Redesigning a nanobody against a halobacterial DUF3006 protein

The target was a DUF3006 domain-containing protein from Halobacteria: MDGTYTGVIDRIEDGGIAVILLEENEQVIEQVDVPADRLPEPAQTDGGVLSVTFEEGEITSIEYRPDATRDRRESAQAKLDRLSEKLSDREE

The starting nanobody, numbered sequentially along its chain: QVQLQESGGGLVQAGGSLRLSCAASGNILSLYAAGWYRQAPGKEREFVAGIAYGYTKYADSVKGRFTISRDNAKNTVYLQMNSLKPEDTAVYYCAAEPSESTEYYWGQGTQVTVSS

Here is the predicted structure of the unmutated complex.
Amino acid sequence: MDGTYTGVIDRIEDGGIAVILLEENEQVIEQVDVPADRLPEPAQTDGGVLSVTFEEGEITSIEYRPDATRDRRESAQAKLDRLSEKLSDREE
Amino acid sequence: QVQLQESGGGLVQAGGSLRLSCAASGNILSLYAAGWYRQAPGKEREFVAGIAYGYTKYADSVKGRFTISRDNAKNTVYLQMNSLKPEDTAVYYCAAEPSESTEYYWGQGTQVTVSS
Repeated sequence: MDGTYTGVIDRIEDGGIAVILLEENEQVIEQVDVPADRLPEPAQTDGGVLSVTFEEGEITSIEYRPDATRDRRESAQAKLDRLSEKLSDREE
Repeated sequence: QVQLQESGGGLVQAGGSLRLSCAASGNILSLYAAGWYRQAPGKEREFVAGIAYGYTKYADSVKGRFTISRDNAKNTVYLQMNSLKPEDTAVYYCAAEPSESTEYYWGQGTQVTVSS
């Protein structure tokens, strides 16, 4: 795996392991586990968005993306609203 | 295929508590959004609570009494129901949208009965 991918922090588990979902074209393609202390300080929250760079299958950099994080949080609220409305409308 | 299974329903006295669970199985990476609905006999199904990442939403009738949470490691969503009232009696349904899916999945429902 080579290149830079969008990563989203799904959770940080007990013991300090961050579970990152890698995305391509806004779809999750893979999960990676990274010690939380490898994350940039502002990125240590659920839903934080990262740029994750791989070289020869190894992570060589992790960068926090504050604008993408804000946009992701707004999308999560919209998805929650849509889920509750759509599901109530599907009584067929 | 993704399946949702509710559990934790039952008979409880007014003022009591129950915790519902909704476990997702199948080939999923994560649950991005999930929620609880309920339907009493002869009534329309109504929204109870929903969760997406750090955001939660509650119907006004349950605010302060019910709490939704999730455990992403187990792909499980919970509804903690406190201070239950007879009007909370219903079949409770879990609904979820797995990560980056356009599909919505429903559980089979679990009966909650609150006696006065």

All structures and outcomes here come from computed predictions, and no affinity was measured.

The first variant changed the nanobody's tyrosine 32 in CDR1 to leucine and glycine 50 in CDR2 to asparagine. Tyr32 had grazed the target's Glu23 and Val28, and Gly50 its Leu80. The modelled interaction was about as strong as before, so the starting design remained the incumbent, the best design so far. The variant's pose was too uncertain to interpret.

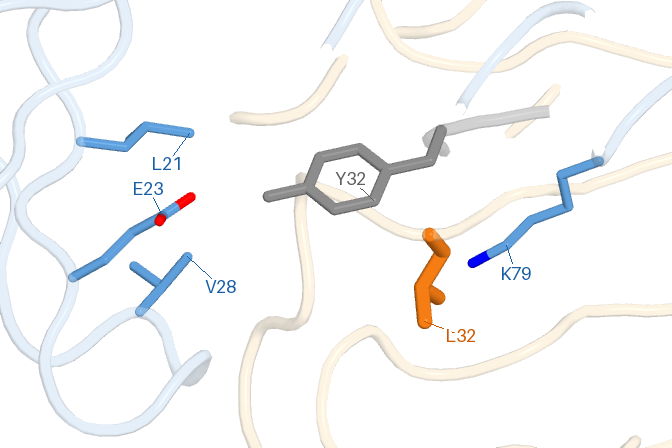
Tyrosine 32 to leucine, with the old side chain gray, the new one orange, and the target's Leu21, Glu23, Val28 and Lys79 blue. Each close-up shows one of several predicted models, with close polar atoms joined by dashes; a bond that most other predictions lack is treated as absent in the text.

Next, leucine 29 in CDR1 and tyrosine 104 in CDR3 both became isoleucine. They had rested against the target's Val28 and Leu83, respectively. Predicted strength held steady, and neither change was kept. Both isoleucines retained those contacts, and Ile104 also reached the target's Lys86, suggesting that one greasy side chain could stand in for another here.

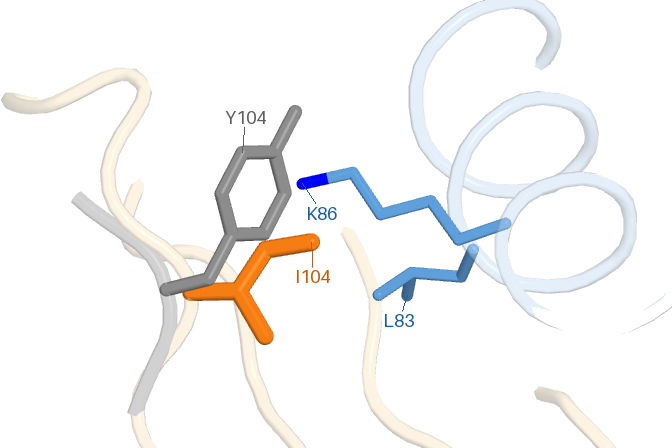
Tyrosine 104 to isoleucine beside the target's Leu83 and Lys86, with the old binder overlaid on the new pose.

Glycine 50 to glutamate was paired with tyrosine 53 to methionine, both in CDR2. Gly50 lay at the edge of the target's Leu80, while Tyr53 leaned on its Arg72 and Ala76. The modelled interaction weakened, and the incumbent stayed. No reliable pose emerged to show which change was responsible.

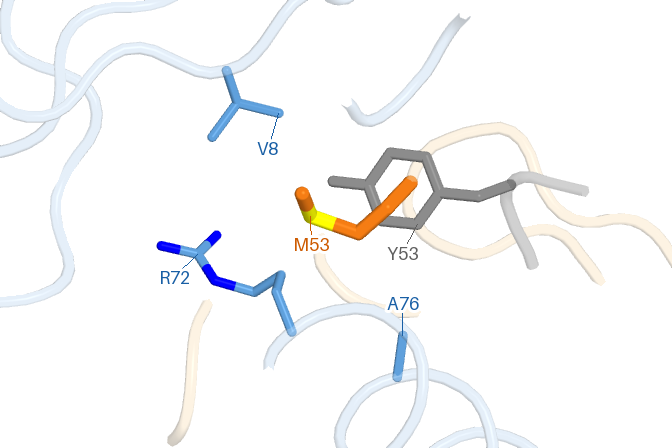
Tyrosine 53 to methionine near the target's Val8, Arg72 and Ala76.

In CDR3, glutamate 97 became tryptophan, serine 99 asparagine and tyrosine 104 leucine. Glu97 had formed a salt bridge with the target's Lys79, Ser99 had brushed its Val28, and Tyr104 had covered its Leu83. The modelled interaction grew stronger, making this the incumbent. Trp97 lay against the target's Lys79 and Leu83, Leu104 kept Leu83, and Asn99 skimmed Glu26 and Gln27. The pose shifted, letting the binder's Tyr32 hydrogen-bond to the target's Ser75 and Ala76 backbone. Covering the helix with a broad ring may have outweighed an exposed salt bridge, though the changes were not separated.

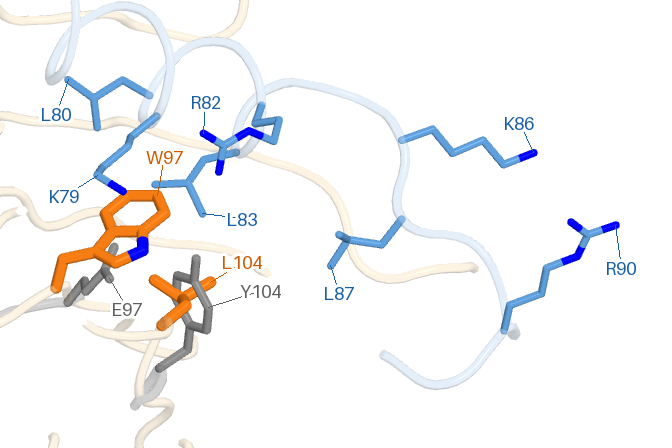
Glutamate 97 to tryptophan and tyrosine 104 to leucine near the target's Lys79, Leu83 and Leu87.

The next variant took tyrosine 32 to phenylalanine and CDR3's serine 101 to asparagine. Tyr32 had packed and hydrogen-bonded along the target's helix from Arg72 to Lys79, while Ser101 just reached its Glu26. There was no real change in the modelled interaction, and the incumbent stood. Phe32 kept the packing without the hydrogen bonds, and Asn101 bonded to the target's Glu26. Either the tyrosine hydroxyl mattered little or new contacts offset its loss.

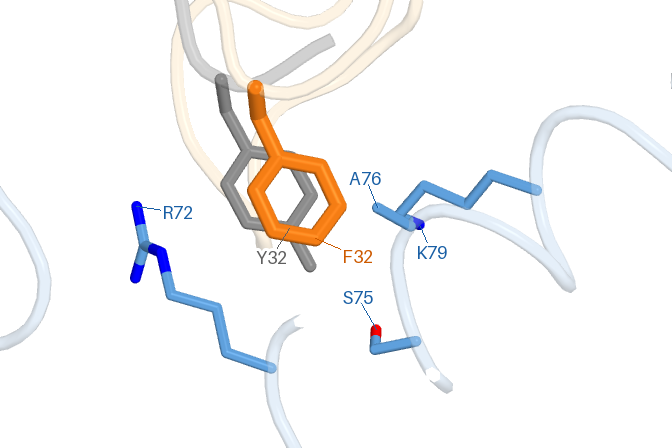
Tyrosine 32 to phenylalanine beside the target's Arg72, Ser75, Ala76 and Lys79.

Alanine 34 in CDR1 then became glutamate, tyrosine 55 in CDR2 tryptophan, and serine 101 glycine. Ala34 and Ser101 had only grazed the target, but Tyr55 had packed against its Gln77 and Leu80 and hydrogen-bonded to Asp81. Predicted binding was weaker, so the changes were dropped. Without a trustworthy pose, the cause remained unclear.

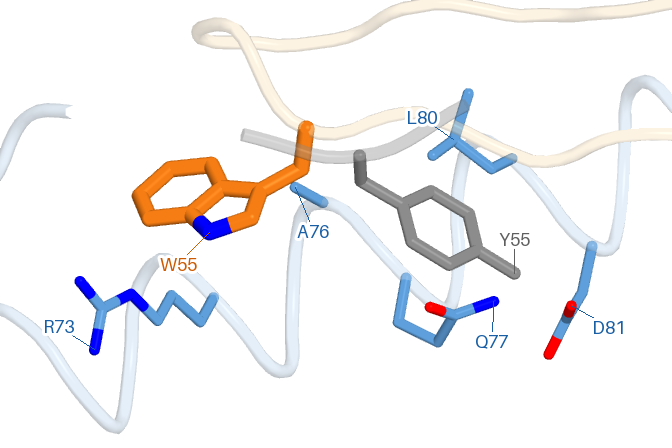
Tyrosine 55 to tryptophan near the target's Gln77, Leu80 and Asp81.

Within CDR1, serine 30 became arginine and alanine 33 valine. Ser30 had made glancing contact with the target's Asp10, Leu21 and Val28, and Ala33 had sat against its Leu80. This pair strengthened the modelled interaction and was carried forward. Arg30 lay across the target's Val8 and Leu21, hydrogen-bonded to the Asp10 backbone, and formed salt bridges with Asp10 and Asp46. Val33 spread over the target's Ala76, Lys79 and Leu80. Both plausibly helped, one matching an acidic patch and the other filling space against the helix.

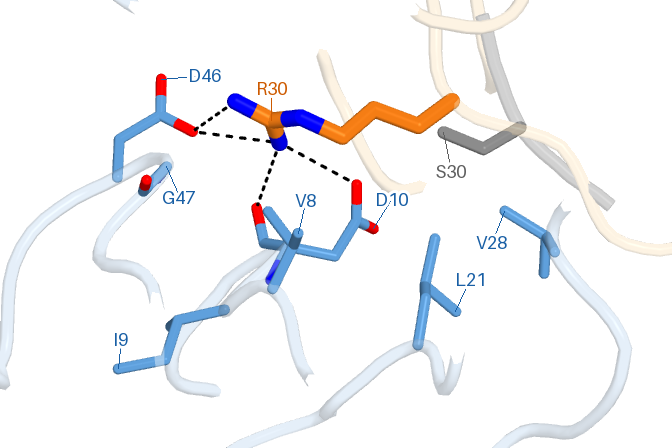
Serine 30 to arginine among the target's Val8, Asp10, Leu21 and Asp46.

Glycine 50 to phenylalanine came with lysine 57 to arginine in CDR2. Gly50 had hardly touched the target's Leu80, whereas Lys57 had packed on it, paired with Asp81 and hydrogen-bonded to Ser84. The modelled interaction became much weaker, leaving the incumbent in place. Phe50 met the target's Ala76 and Leu80, but Arg57 kept only Leu80, the pose moved, and the binder's Arg30 lost its salt bridges to both aspartates. The added bulk may have pushed the partners out of register.

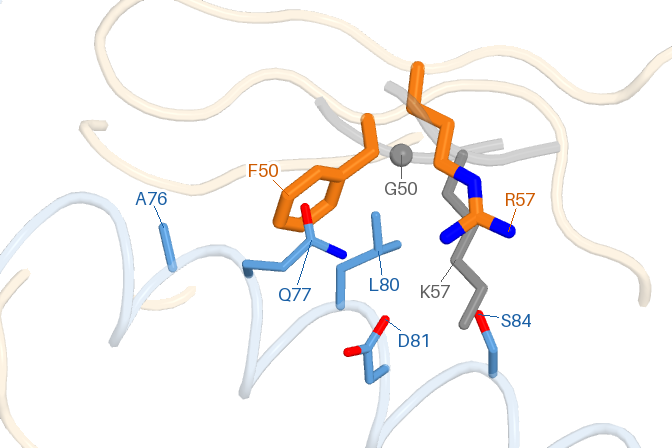
Lysine 57 to arginine and glycine 50 to phenylalanine beside the target's Ala76, Leu80, Asp81 and Ser84.

Another variant changed tyrosine 53 to alanine and tryptophan 97 to glutamine. Tyr53 had contacted the target's Gly47, Arg73 and Ala76, and Trp97 its Lys79 and Leu83. Predicted strength fell sharply, and both changes were discarded. Ala53 scarcely reached the target's Arg73, Gln97 offered only a hydrogen bond to Lys79, and the binder's Arg30 lost its salt bridges. Giving up packing at both sites probably loosened the wider interface.

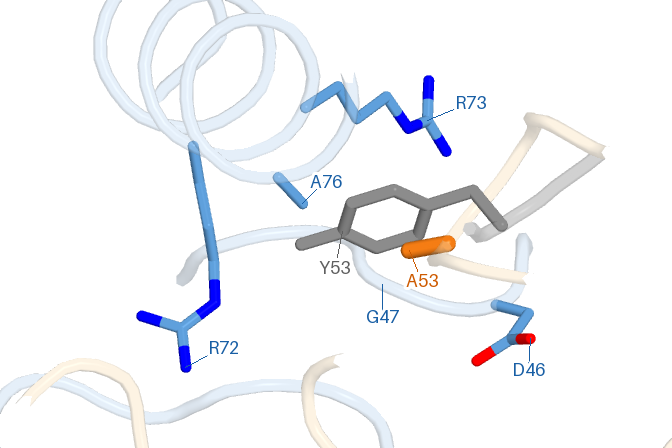
Tyrosine 53 to alanine near the target's Gly47, Arg73 and Ala76.

Isoleucine 28 in CDR1 became threonine, alongside alanine 34 to isoleucine and tyrosine 53 to leucine. Ile28 had rested on the target's Val28 and Glu30, Ala34 had no steady partner, and Tyr53 sat against Gly47, Arg73 and Ala76. The result was a weaker modelled interaction and no new incumbent. Leu53 still packed on the target's helix and Ile34 brushed Leu80 and Leu83, but Thr28 made no lasting contact. Losing that hydrophobic anchor was one possible cause.

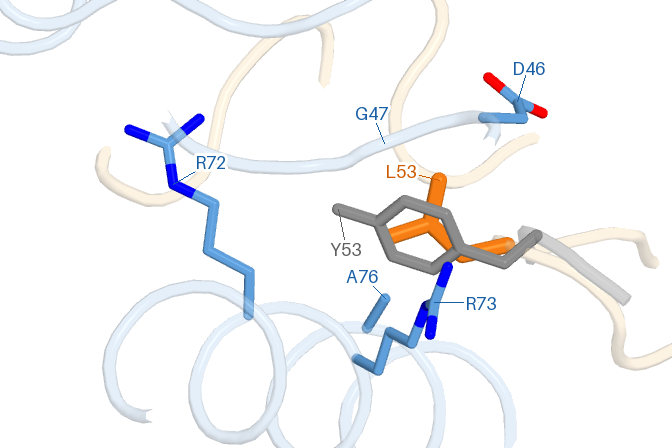
Tyrosine 53 to leucine near the target's Arg72, Arg73 and Ala76.

Valine 33 to isoleucine was then combined with tryptophan 97 to glutamine. Val33 had touched the target's Ala76, Lys79 and Leu80, and Trp97 its Lys79 and Leu83. The modelled interaction lost strength, and the incumbent remained. Ile33 missed the target's Ala76, while Gln97 barely reached Lys79. Both variants containing Gln97 had now fared worse, pointing to the tryptophan's value without isolating it.

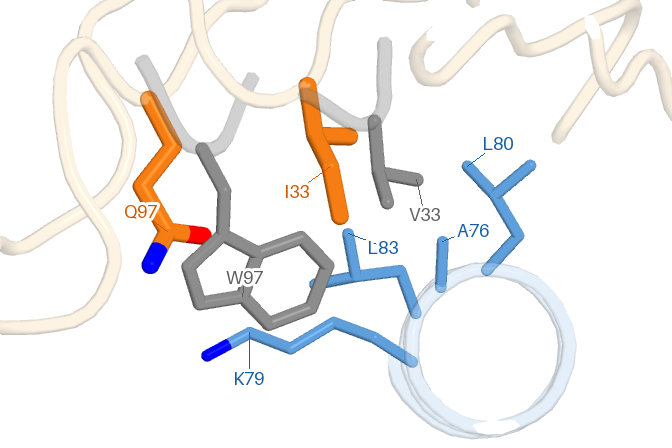
Valine 33 to isoleucine and tryptophan 97 to glutamine beside the target's Ala76, Lys79, Leu80 and Leu83.

Next, arginine 30 became valine and valine 33 glutamate. Arg30 had linked the target's Val8, Leu21, Asp10 and Asp46, while Val33 covered its Ala76, Lys79 and Leu80. Binding was predicted to be weaker, and the variant was set aside. Val30 had no steady contact, and Glu33 gained a salt bridge to the target's Lys79 but left Leu80. That bridge apparently could not replace the lost packing and charge pairing.

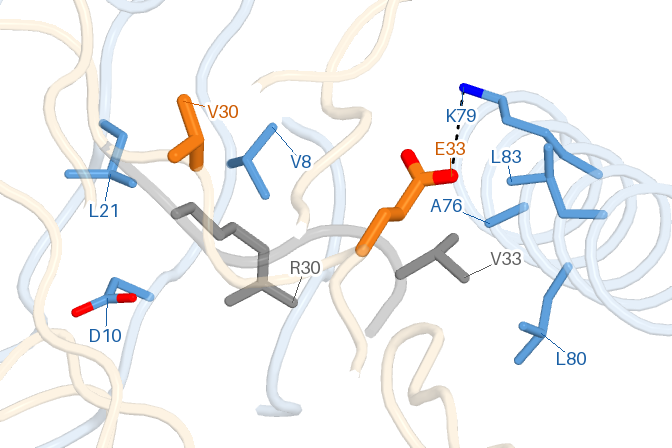
Arginine 30 to valine and valine 33 to glutamate, with the target's Asp10, Leu21, Lys79 and Leu80.

Tyrosine 53 to aspartate was tried with threonine 102 to serine in CDR3. Tyr53 had lain against the target's Gly47, Arg73 and Ala76, while Thr102 had no regular contact. The modelled interaction strengthened, and this became the incumbent. Asp53 touched only the target's Gly47, and Ser102 stayed clear. The binder's Tyr32 and Tyr55 gained packing on the helix, but salt bridges to the target's Asp46 were lost, so the contacts did not readily explain the gain.

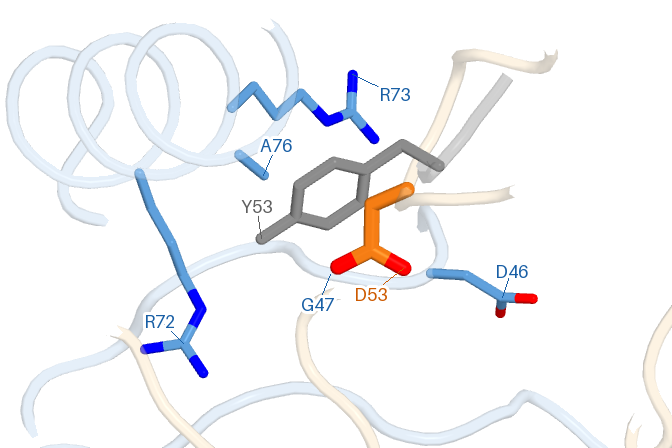
Tyrosine 53 to aspartate near the target's Asp46, Gly47, Arg72 and Arg73.

Leucine 104, by now only skimming the target's Leu83, was changed to serine on its own. A stronger modelled interaction followed, and the change was kept. Ser104 made no steady contact, but the binder's Glu100 gained a backbone hydrogen bond to the target's Glu26 and a salt bridge to its Arg82. The benefit was probably indirect, with CDR3 settling differently around the small polar side chain.

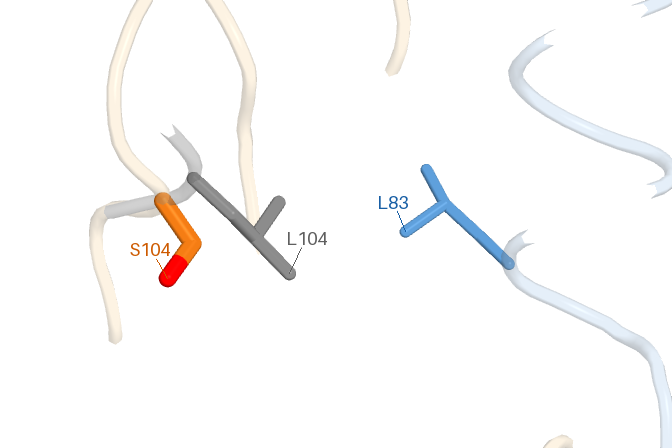
Leucine 104 to serine near the target's Leu83.

Aspartate 53, which sat close to the like-charged Asp46 of the target, was changed to tryptophan. The modelled interaction weakened greatly, and Asp53 stayed. Trp53 packed against the target's Val8, Gly47, Arg72 and Arg73, but the binder's Arg30 lost Val8 and the Asp10 backbone, and its Ile28 lost the target's Val28. The large ring seemed to gain its contacts by displacing CDR1.

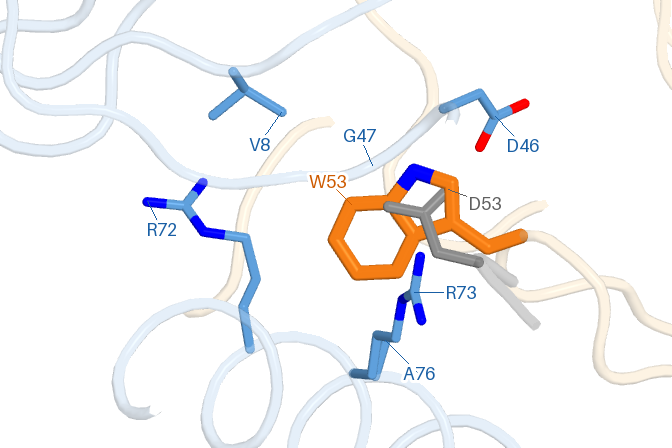
Aspartate 53 to tryptophan among the target's Val8, Gly47, Arg72 and Arg73.

Valine 33, nestled against the target's Ala76, Lys79 and Leu80, was changed to glutamate alone. This left the modelled interaction far weaker, and the valine was retained. Glu33 formed a salt bridge with the target's Lys79 but abandoned Ala76 and Leu80, and the pose shifted, costing other CDR1 contacts. A carboxylate probably suited this largely nonpolar spot poorly, even with a lysine nearby.

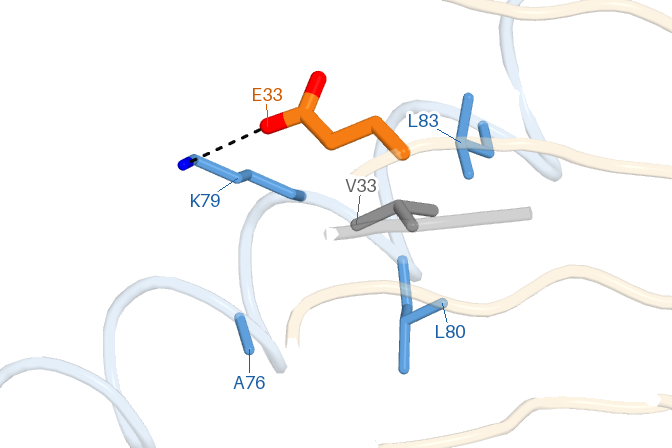
Valine 33 to glutamate beside the target's Ala76, Lys79, Leu80 and Leu83.

The best design overall carried Arg30, Val33, Asp53, Trp97, Asn99, Ser102 and Ser104. It had a confidently modelled interface and a far stronger predicted interaction than the starting nanobody.

Its sequence was: QVQLQESGGGLVQAGGSLRLSCAASGNILRLYVAGWYRQAPGKEREFVAGIADGYTKYADSVKGRFTISRDNAKNTVYLQMNSLKPEDTAVYYCAAWPNESSESYWGQGTQVTVSS

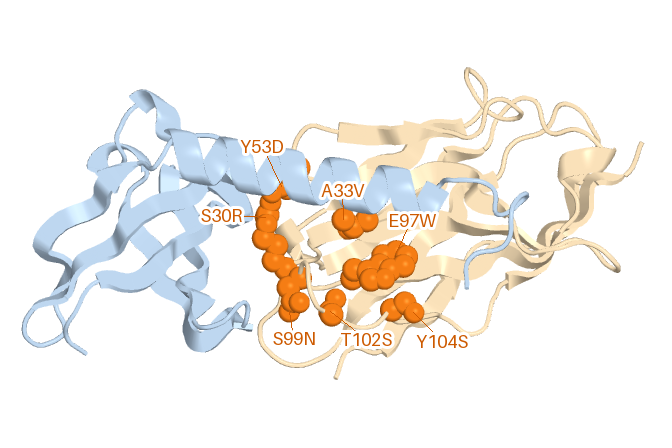
The final complex, with the target pale blue, the binder pale orange, and side chains that differ from the start as orange spheres.

The predictions favor a binder that covers the target's helix at Ala76, Lys79, Leu80 and Leu83, using a compact hydrophobic side chain at 33 and aromatic rings at 32 and 97. The binder's Tyr55 and Lys57 add polar links to the target's Asp81. Beside the helix, the favored design has arginine at 30 for the target's Asp10 and Asp46, and isoleucine at 28 against its Val28. A small polar residue suits 104, apparently helping CDR3 reach the target's Glu26 and Arg82.

The predictions argue against glutamate at 33 and tryptophan at 53. More tentatively, since these changes came in combinations, they discourage replacing Gly50 or trading Trp97 for glutamine. A new salt bridge or extra packing was a poor bargain when it disturbed the contacts of CDR1.